# Mutations in a minibinder against a DUF1579 domain-containing protein

The surface covered by the binder was formed by several strands of the target and their adjoining loops, and it presented methionines, aromatic rings and a glycine-rich stretch among polar and acidic residues. The target was a DUF1579 domain-containing protein from an Acidobacteriota bacterium, and the sequence used may represent one domain of it. The 69-residue minibinder met this surface with an N-terminal loop and two helices.

Target sequence: MNTAGGNDMKSRLFGTLVILVAAAASAQSADKLKDLQPFVGTWTCSGMAFASPMGPEHPTRATATAKWSLNKKWLEVHYTEMTNSKNPHPYDVVAYWGYDDESKKLIAGTFDNMGGYATQDSPGWDGDKLVFSGPSHGGGMTMQGRDVFTRKGAKQFTHNFETPDKSGFWQKTDEEICRR

Starting binder sequence: DVPDPISRAMFMYGTYLQMKIDEYEEKKANGEDDDGEDEEEEKKFVKQARKDLKKFKKMVKEYNEALAQ

Predicted complex (target, then binder):
Amino acid sequence: MNTAGGNDMKSRLFGTLVILVAAAASAQSADKLKDLQPFVGTWTCSGMAFASPMGPEHPTRATATAKWSLNKKWLEVHYTEMTNSKNPHPYDVVAYWGYDDESKKLIAGTFDNMGGYATQDSPGWDGDKLVFSGPSHGGGMTMQGRDVFTRKGAKQFTHNFETPDKSGFWQKTDEEICRR
Amino acid sequence: DVPDPISRAMFMYGTYLQMKIDEYEEKKANGEDDDGEDEEEEKKFVKQARKDLKKFKKMVKEYNEALAQ
Repeated sequence: MNTAGGNDMKSRLFGTLVILVAAAASAQSADKLKDLQPFVGTWTCSGMAFASPMGPEHPTRATATAKWSLNKKWLEVHYTEMTNSKNPHPYDVVAYWGYDDESKKLIAGTFDNMGGYATQDSPGWDGDKLVFSGPSHGGGMTMQGRDVFTRKGAKQFTHNFETPDKSGFWQKTDEEICRR
Repeated sequence: DVPDPISRAMFMYGTYLQMKIDEYEEKKANGEDDDGEDEEEEKKFVKQARKDLKKFKKMVKEYNEALAQ
């Protein structure tokens, strides 16, 4: 292990190992990131936000665009709700979906027009479902939640935002269908 | 017996209320006076927003405590 000059063998061995490990990690990350390709494009979304203590059920309409960004390391998703009389505070959010080599999971950061943000992760596709889970932050508050995407062929997916009830069971709080 | 989940819409509205309060306070700190009807209307809105946000923050806190059990 030690040849000429103390740390040379460590550096050469670590360099070789790092190169091999980095190459393997890049190949695996490319495969999981490639699995996000079906989202690329422009989508028209329509759905329903369910009734809550803060307000009645109301319809939603939005545009979602997704494109590869930052040297194809991140899928940039921009979701913009349309304004109407029943939705005076339309949601406008930019998210970045990527891959974390350490945890071997997809990860997401989201940033919205009200100063809120979220950090989420996903094990990837499980059948036709892709689930990102994690905390949302805003207004000095934190809430756990998850975004469930269900693929319905090449030109359609559905989306629900879910939060746990007091017993820990996930409950839908909205539903959307996105088409292209 | 009915679950009381926090919806994205509820959370967004709470975040929105905090944003509006912060915008109002920034205007006052910057000396942007408006002693007309517009300022009085904004002042009424912020007063109500503080009340609503206090109730909502309490609801979120109780919800989070219930989930932790």

All structures were computed, and changes in binding were judged by a prediction model's score for the interface rather than by experiment. Every mutation was in the binder. Each variant was built on and compared with the parent sequence, meaning the best design up to that point.

## F11I/M19Q/L67R

F11, in helix 1, lay against target S136, H137, G138, M141, T142 and M143. M19, further along that helix, touched target M114, and L67 in helix 2 touched target P164. Mutating them to isoleucine, glutamine and arginine was expected to hurt binding greatly, and the parent was kept.

The variant could not be placed reliably on the target. It had lost a broad aromatic ring and gained polar groups at two hydrophobic contacts, and any of these changes could have been responsible.

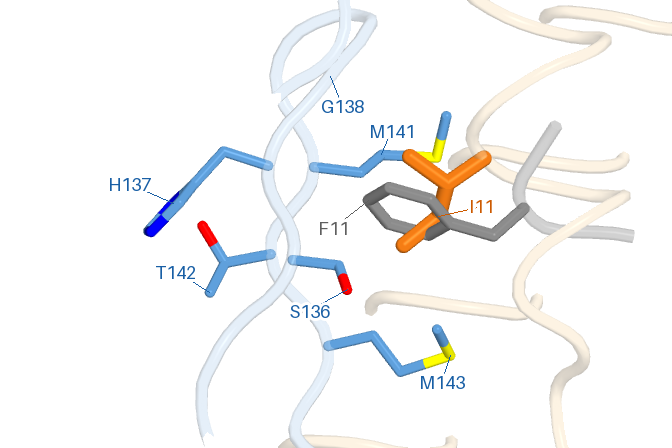
Binder mutation F11I beside target S136, H137, G138 and M141–M143, with the old side chain in gray, the new one in orange and target residues in blue. Each close-up shows one of several predicted models, with close polar atoms joined by dashes; the text follows the consensus of the predictions, so the two can differ.

## M10W/G14F/Y16F/K57M

In helix 1, M10 rested on target S52, P53 and M54, G14 grazed target M141, and Y16 met target H89 and M114. K57, in helix 2, touched target M141 and hydrogen-bonded to the backbone of target G139. The variant mutated at all four positions was inferior by the score and was set aside.

Its binding mode was uncertain. Crowding was a plausible cause, since tryptophan and phenylalanine added considerable bulk, the latter where there had been no side chain.

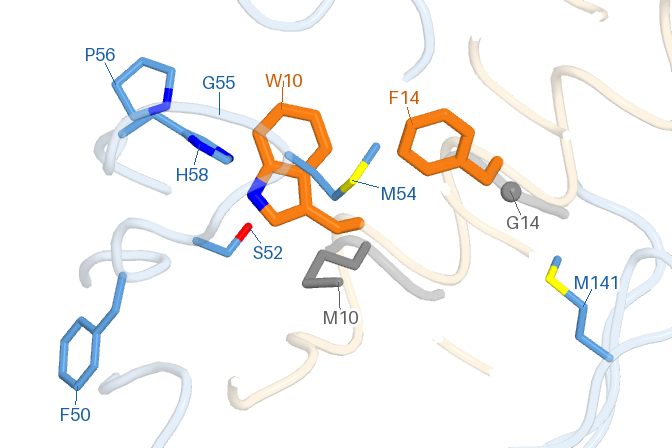
Binder mutations M10W and G14F near target F50, S52, M54, G55, P56, H58 and M141.

## K57V

Valine replaced the helix 2 lysine that had reached target M141 and the G139 backbone. Predicted binding was essentially unchanged, so the parent retained K57.

V57 still touched target M141 but could not form the hydrogen bond. Neither that bond nor the positive charge appeared essential, perhaps because an exposed hydrogen bond gains little over bonding to water.

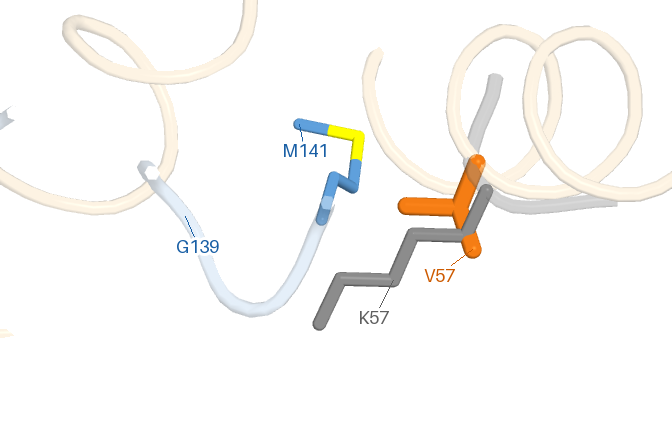
Binder mutation K57V beside target G139 and M141.

## Y16F

This mutation removed the hydroxyl from Y16, which lay against target H89 and M114. The score did not distinguish the variant from the parent, which stayed in place.

F16 kept both neighbors, suggesting that the ring provided the contact. Y16F was therefore an unlikely sole cause of the decline seen with M10W/G14F/Y16F/K57M.

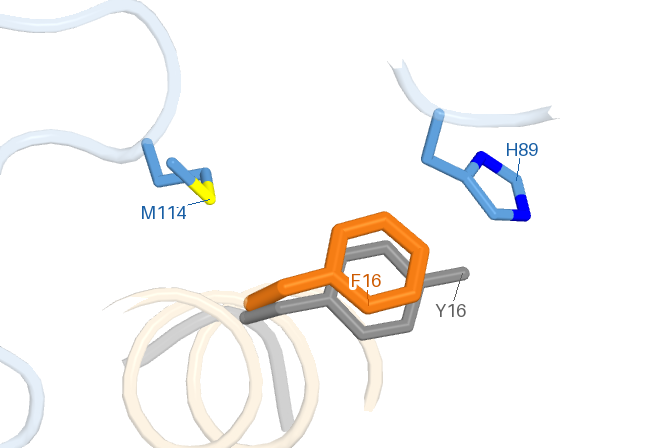
Binder mutation Y16F beside target H89 and M114.

## F11V/M12E/Y13M/Q18R

These mutations all fell in helix 1. F11 had covered target S136–G138 and M141–M143, M12 had touched target Y91 and M114, Y13 had touched target M54, and Q18 had rested on target G139. By the score, the result was far inferior, and it was discarded.

No dependable complex was predicted. Valine probably could not fill the space left by the binder's F11, but the loss of a second ring and the arrival of two charges prevented a firm assignment.

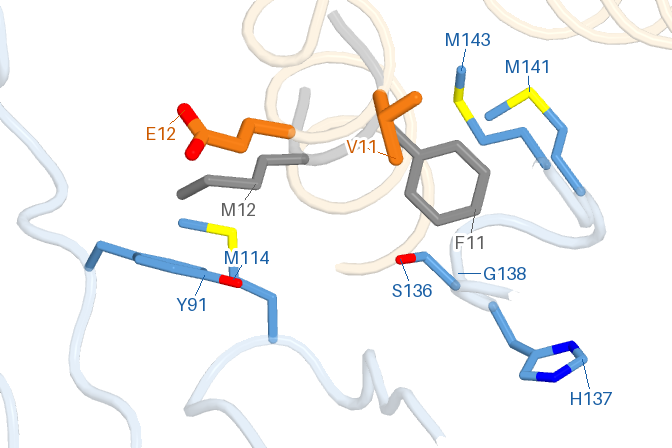
Binder mutations F11V and M12E with target Y91, M114, S136–G138, M141 and M143.

## F11Q/T15A/Q18M

F11, T15 and Q18 ran along one face of helix 1, contacting the target's S136–M143 segment, its M114 and G138, and its G139, respectively. Changing them to glutamine, alanine and methionine was expected to hurt badly, and none of the mutations was retained.

The model found no convincing placement. A polar amide would be a poor substitute for a ring between methionines, and alanine offered less surface than threonine, although these effects were not separated.

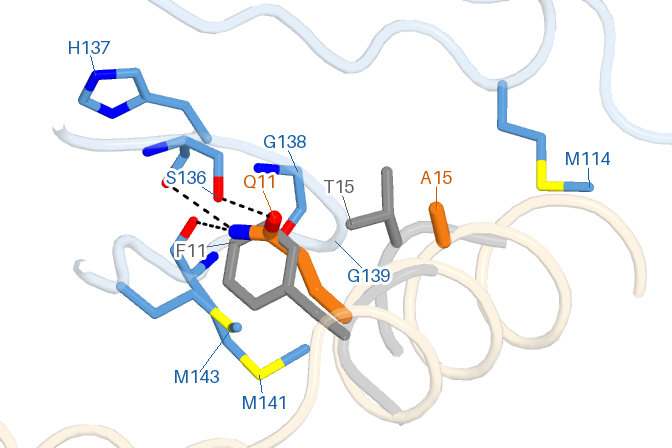
Binder mutations F11Q and T15A with target M114, S136–G139, M141 and M143.

## F11R/Q18G/F56L/L67I

In helix 1, F11 sat against the target segment bearing M141 and M143, and Q18 against target G139. In helix 2, F56 touched target M54 and M141, and L67 touched target P164. The combined mutations proved greatly inferior by the score, leaving the parent as it was.

The position of the binder was again unresolved. Arginine may have brought a charge into a largely nonpolar site, while glycine could have destabilized helix 1 and leucine reduced the bulk at position 56.

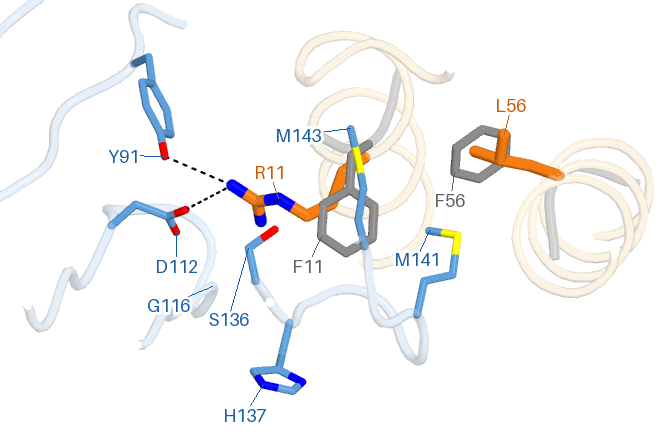
Binder mutations F11R and F56L with target Y91, D112, G116, S136, H137, M141 and M143.

## I6V/G14N/F56Y/L67A

I6, in the N-terminal loop, touched target M143 and made a backbone hydrogen bond to target T163. G14 lay just within reach of target M141, F56 contacted target M54 and M141, and L67 contacted target P164. A large loss of binding was predicted when all four were mutated, and the variant was dropped.

No reliable structure of the complex emerged, even with the binder's F11 intact. Shortening two hydrophobic side chains and adding polar groups near target M141 were both possible causes.

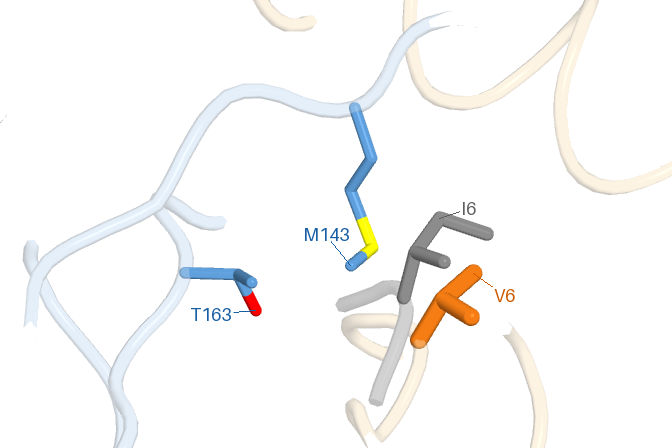
Binder mutation I6V beside target M143 and T163.

## Q18M

Methionine replaced Q18, the helix 1 residue resting on target G139. This mutation was expected to hurt, and glutamine was kept.

M18 touched the same glycine, so the contacts did not explain the decline. A polar side chain may better suit the exposed backbone of this target loop. The mutation could also have contributed to the result for F11Q/T15A/Q18M.

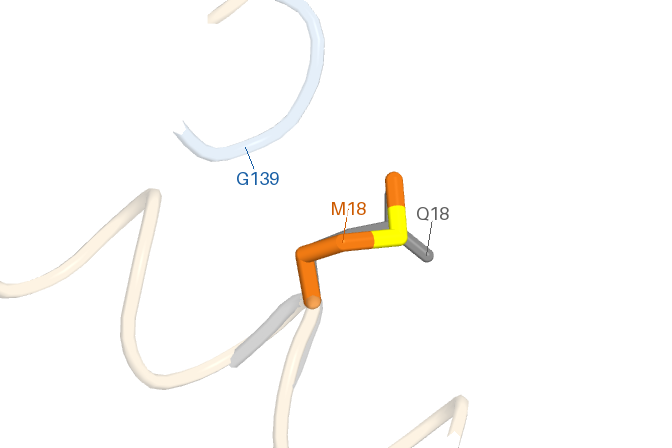
Binder mutation Q18M beside target G139.

## P3G/M12Q/Y16W

P3, in the N-terminal loop, lay against target D165. In helix 1, M12 touched target Y91 and M114, and Y16 touched target H89 and M114. With glycine, glutamine and tryptophan at these positions, the variant was superior by the score and became the parent sequence.

G3 only brushed target D165, Q12 kept target Y91 but lost M114, and W16 retained target H89 and M114. The larger indole may have covered these last two more fully, consistent with the ring mattering more than the hydroxyl in Y16F. No mutation in the set was tested alone, however.

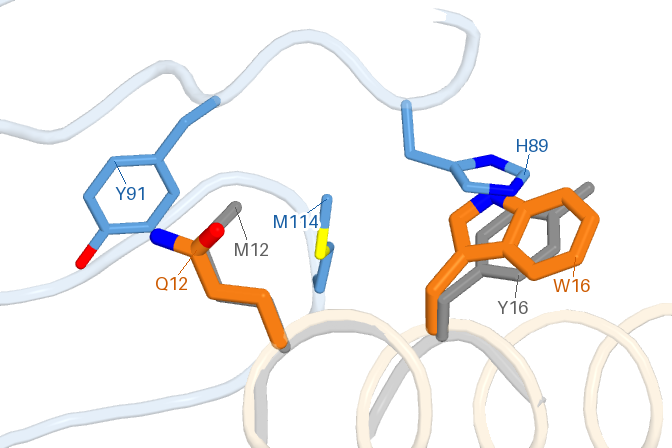
Binder mutations Y16W and M12Q with target H89, Y91 and M114.

## V60F

V60, in helix 2, touched target M141. Enlarging it to phenylalanine was expected to help, and the mutation was carried forward into a new parent.

F60 reached target M143 as well as M141. Flexible, polarizable methionine side chains fit well against aromatic rings, which probably explained the gain. Elsewhere, the binder's L53 came into contact with target M141 and its L67 with target Q144. The binder's I6 lost target M143, and its K57 lost both the M141 contact and the hydrogen bond to target G139.

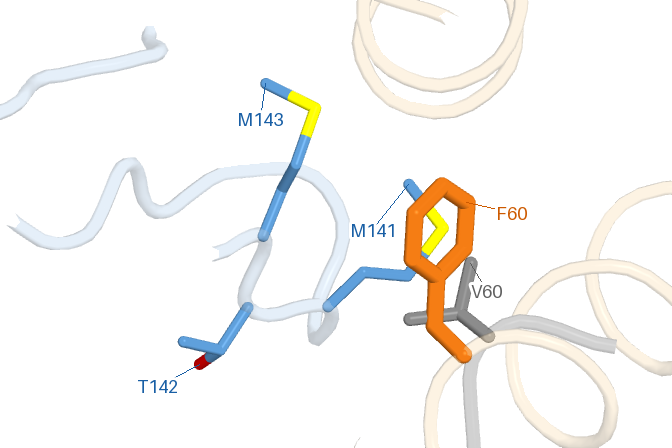
Binder mutation V60F beside target M141, T142 and M143.

## P5V

In the current parent, loop residue P5 had only marginal contact with target K172 and T173. Its mutation to valine made no appreciable difference to the score and was not adopted.

V5 lay against target Q171, and the binder's I6 regained target M143, while its Y63 ceased to rest on target P164. These changes may have offset one another.

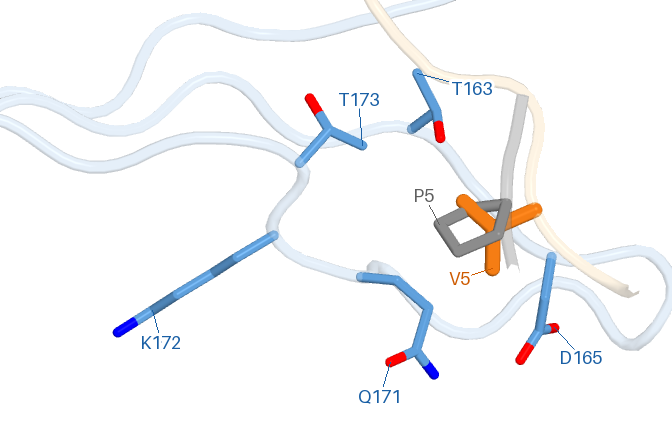
Binder mutation P5V with target T163, D165, Q171, K172 and T173.

## R8H/F11Y/N64T

In helix 1, R8 lay against target F161, and F11 covered target S136–G138 and M141–M143. N64, in helix 2, hydrogen-bonded to the backbone of target T142. Mutating the three together gave a design inferior by the score, so the parent stood.

H8 touched target M143, F161 and T173 and hydrogen-bonded to T173. Y11 formed hydrogen bonds to the backbone of target H137 and G138 but lost T142, which the shorter T64 scarcely reached. The binder's K57 gained target G140, and its L53 lost target M141. The new hydrogen bonds may not have repaid the cost of burying polar groups, losing the bond to target T142 or removing the arginine's charge.

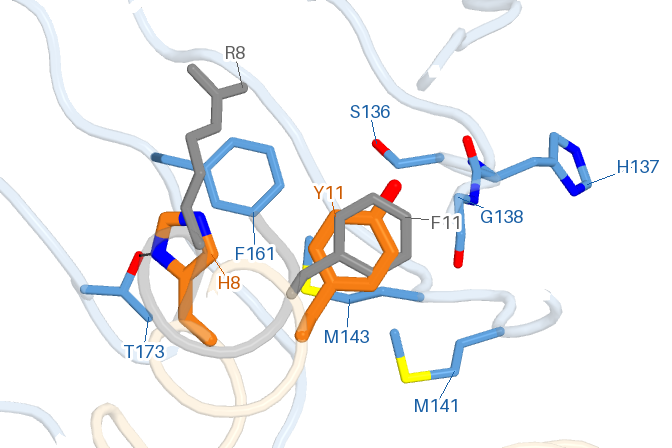
Binder mutations F11Y and R8H with target S136–G138, M141, M143, F161 and T173.

## G3P/P5V/I6P/K57Q

In the N-terminal loop, G3 had no persistent target contact, P5 grazed target K172 and T173, and I6 made a backbone hydrogen bond to target T163. K57 in helix 2 only skimmed target G139, G140 and M141. This set of mutations was expected to help, and the variant replaced the parent.

The restored P3 also lacked a lasting contact, but V5 lay against target D165 and Q171. P6 kept the bond to target T163, presumably through its carbonyl, since proline has no backbone NH. Q57 touched target M141 and hydrogen-bonded to the G139 backbone. The binder's T15 lost target M114, and its L53 lost target M141.

P5V alone had been neutral, so the gain probably required at least one of the other mutations. Proline at position 6 may have stiffened the loop in a suitable shape, or glutamine may have fitted better at position 57.

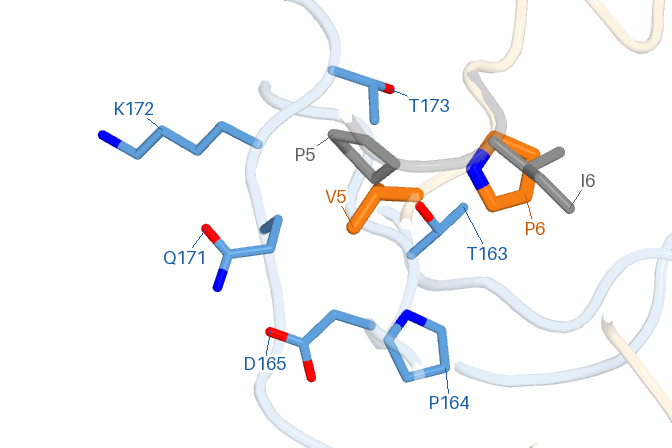
Binder mutations P5V and I6P with target T163–D165 and Q171–T173.

## R8Y/Q57Y/L67M

R8 in this parent formed a salt bridge with target D147 and lay against target F161. Q57 contacted target M141 and the G139 backbone, and L67 touched target Q144 and P164. The variant with two tyrosines and a methionine at these positions was far inferior by the score and was not kept.

Y8 retained target F161 and hydrogen-bonded to target Y91, but the salt bridge was gone. Y57 preserved the glutamine's contacts, and M67 kept target P164 while exchanging Q144 for D165. The binder's T15 regained target M114, and its Y63 touched target T163. Leaving target D147 without its positive partner was a plausible cause and fitted the decline of the R8H variant, though neither mutation was isolated.

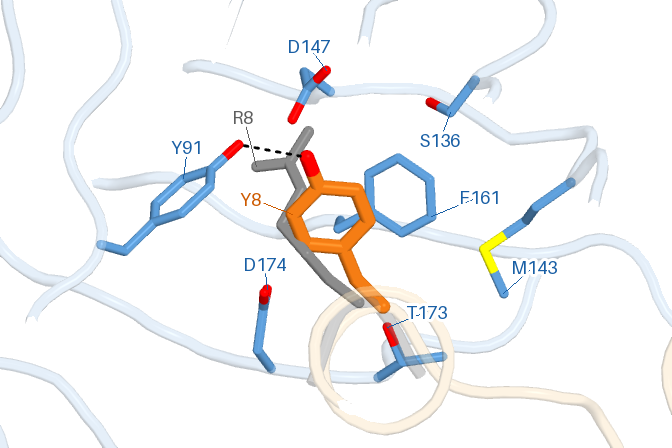
Binder mutation R8Y with target Y91, S136, M143, D147, F161, T173 and D174.

## The resulting design and the target's preferences

The best design overall differed from the start by P5V/I6P/M12Q/Y16W/K57Q/V60F. It was far superior to the start by the score, and its interface was predicted with confidence.

Final binder sequence: DVPDVPSRAMFQYGTWLQMKIDEYEEKKANGEDDDGEDEEEEKKFVKQARKDLKKFQKMFKEYNEALAQ

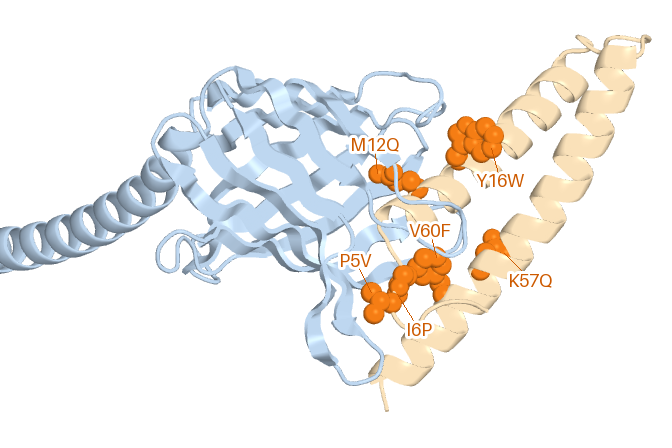
The whole final complex, with the target in pale blue, the binder in pale orange and side chains that differ from the start as orange spheres.

The predictions favored aromatic rings against the target's methionines: the binder's F11 across target S136–G138 and M141–M143, its F60 on target M141 and M143, and its W16 on target H89 and M114. Only the benefit of F60 was shown by a single mutation.

Around these rings, the favored binder offered R8 to target D147 and F161, and L67 to target Q144 and P164. It met the target backbone with hydrogen bonds from Q57 to G139, N64 to T142 and Y63 to P164, although the first had proved dispensable in the starting design. Its loop placed V5 against target D165 and Q171, with the P6 backbone bonded to target T163.

The predictions disfavored methionine in place of glutamine at binder position 18. They also argued against replacing the binder's F11, R8 or L67, or adding a side chain at its G14, although that evidence came only from combined mutations.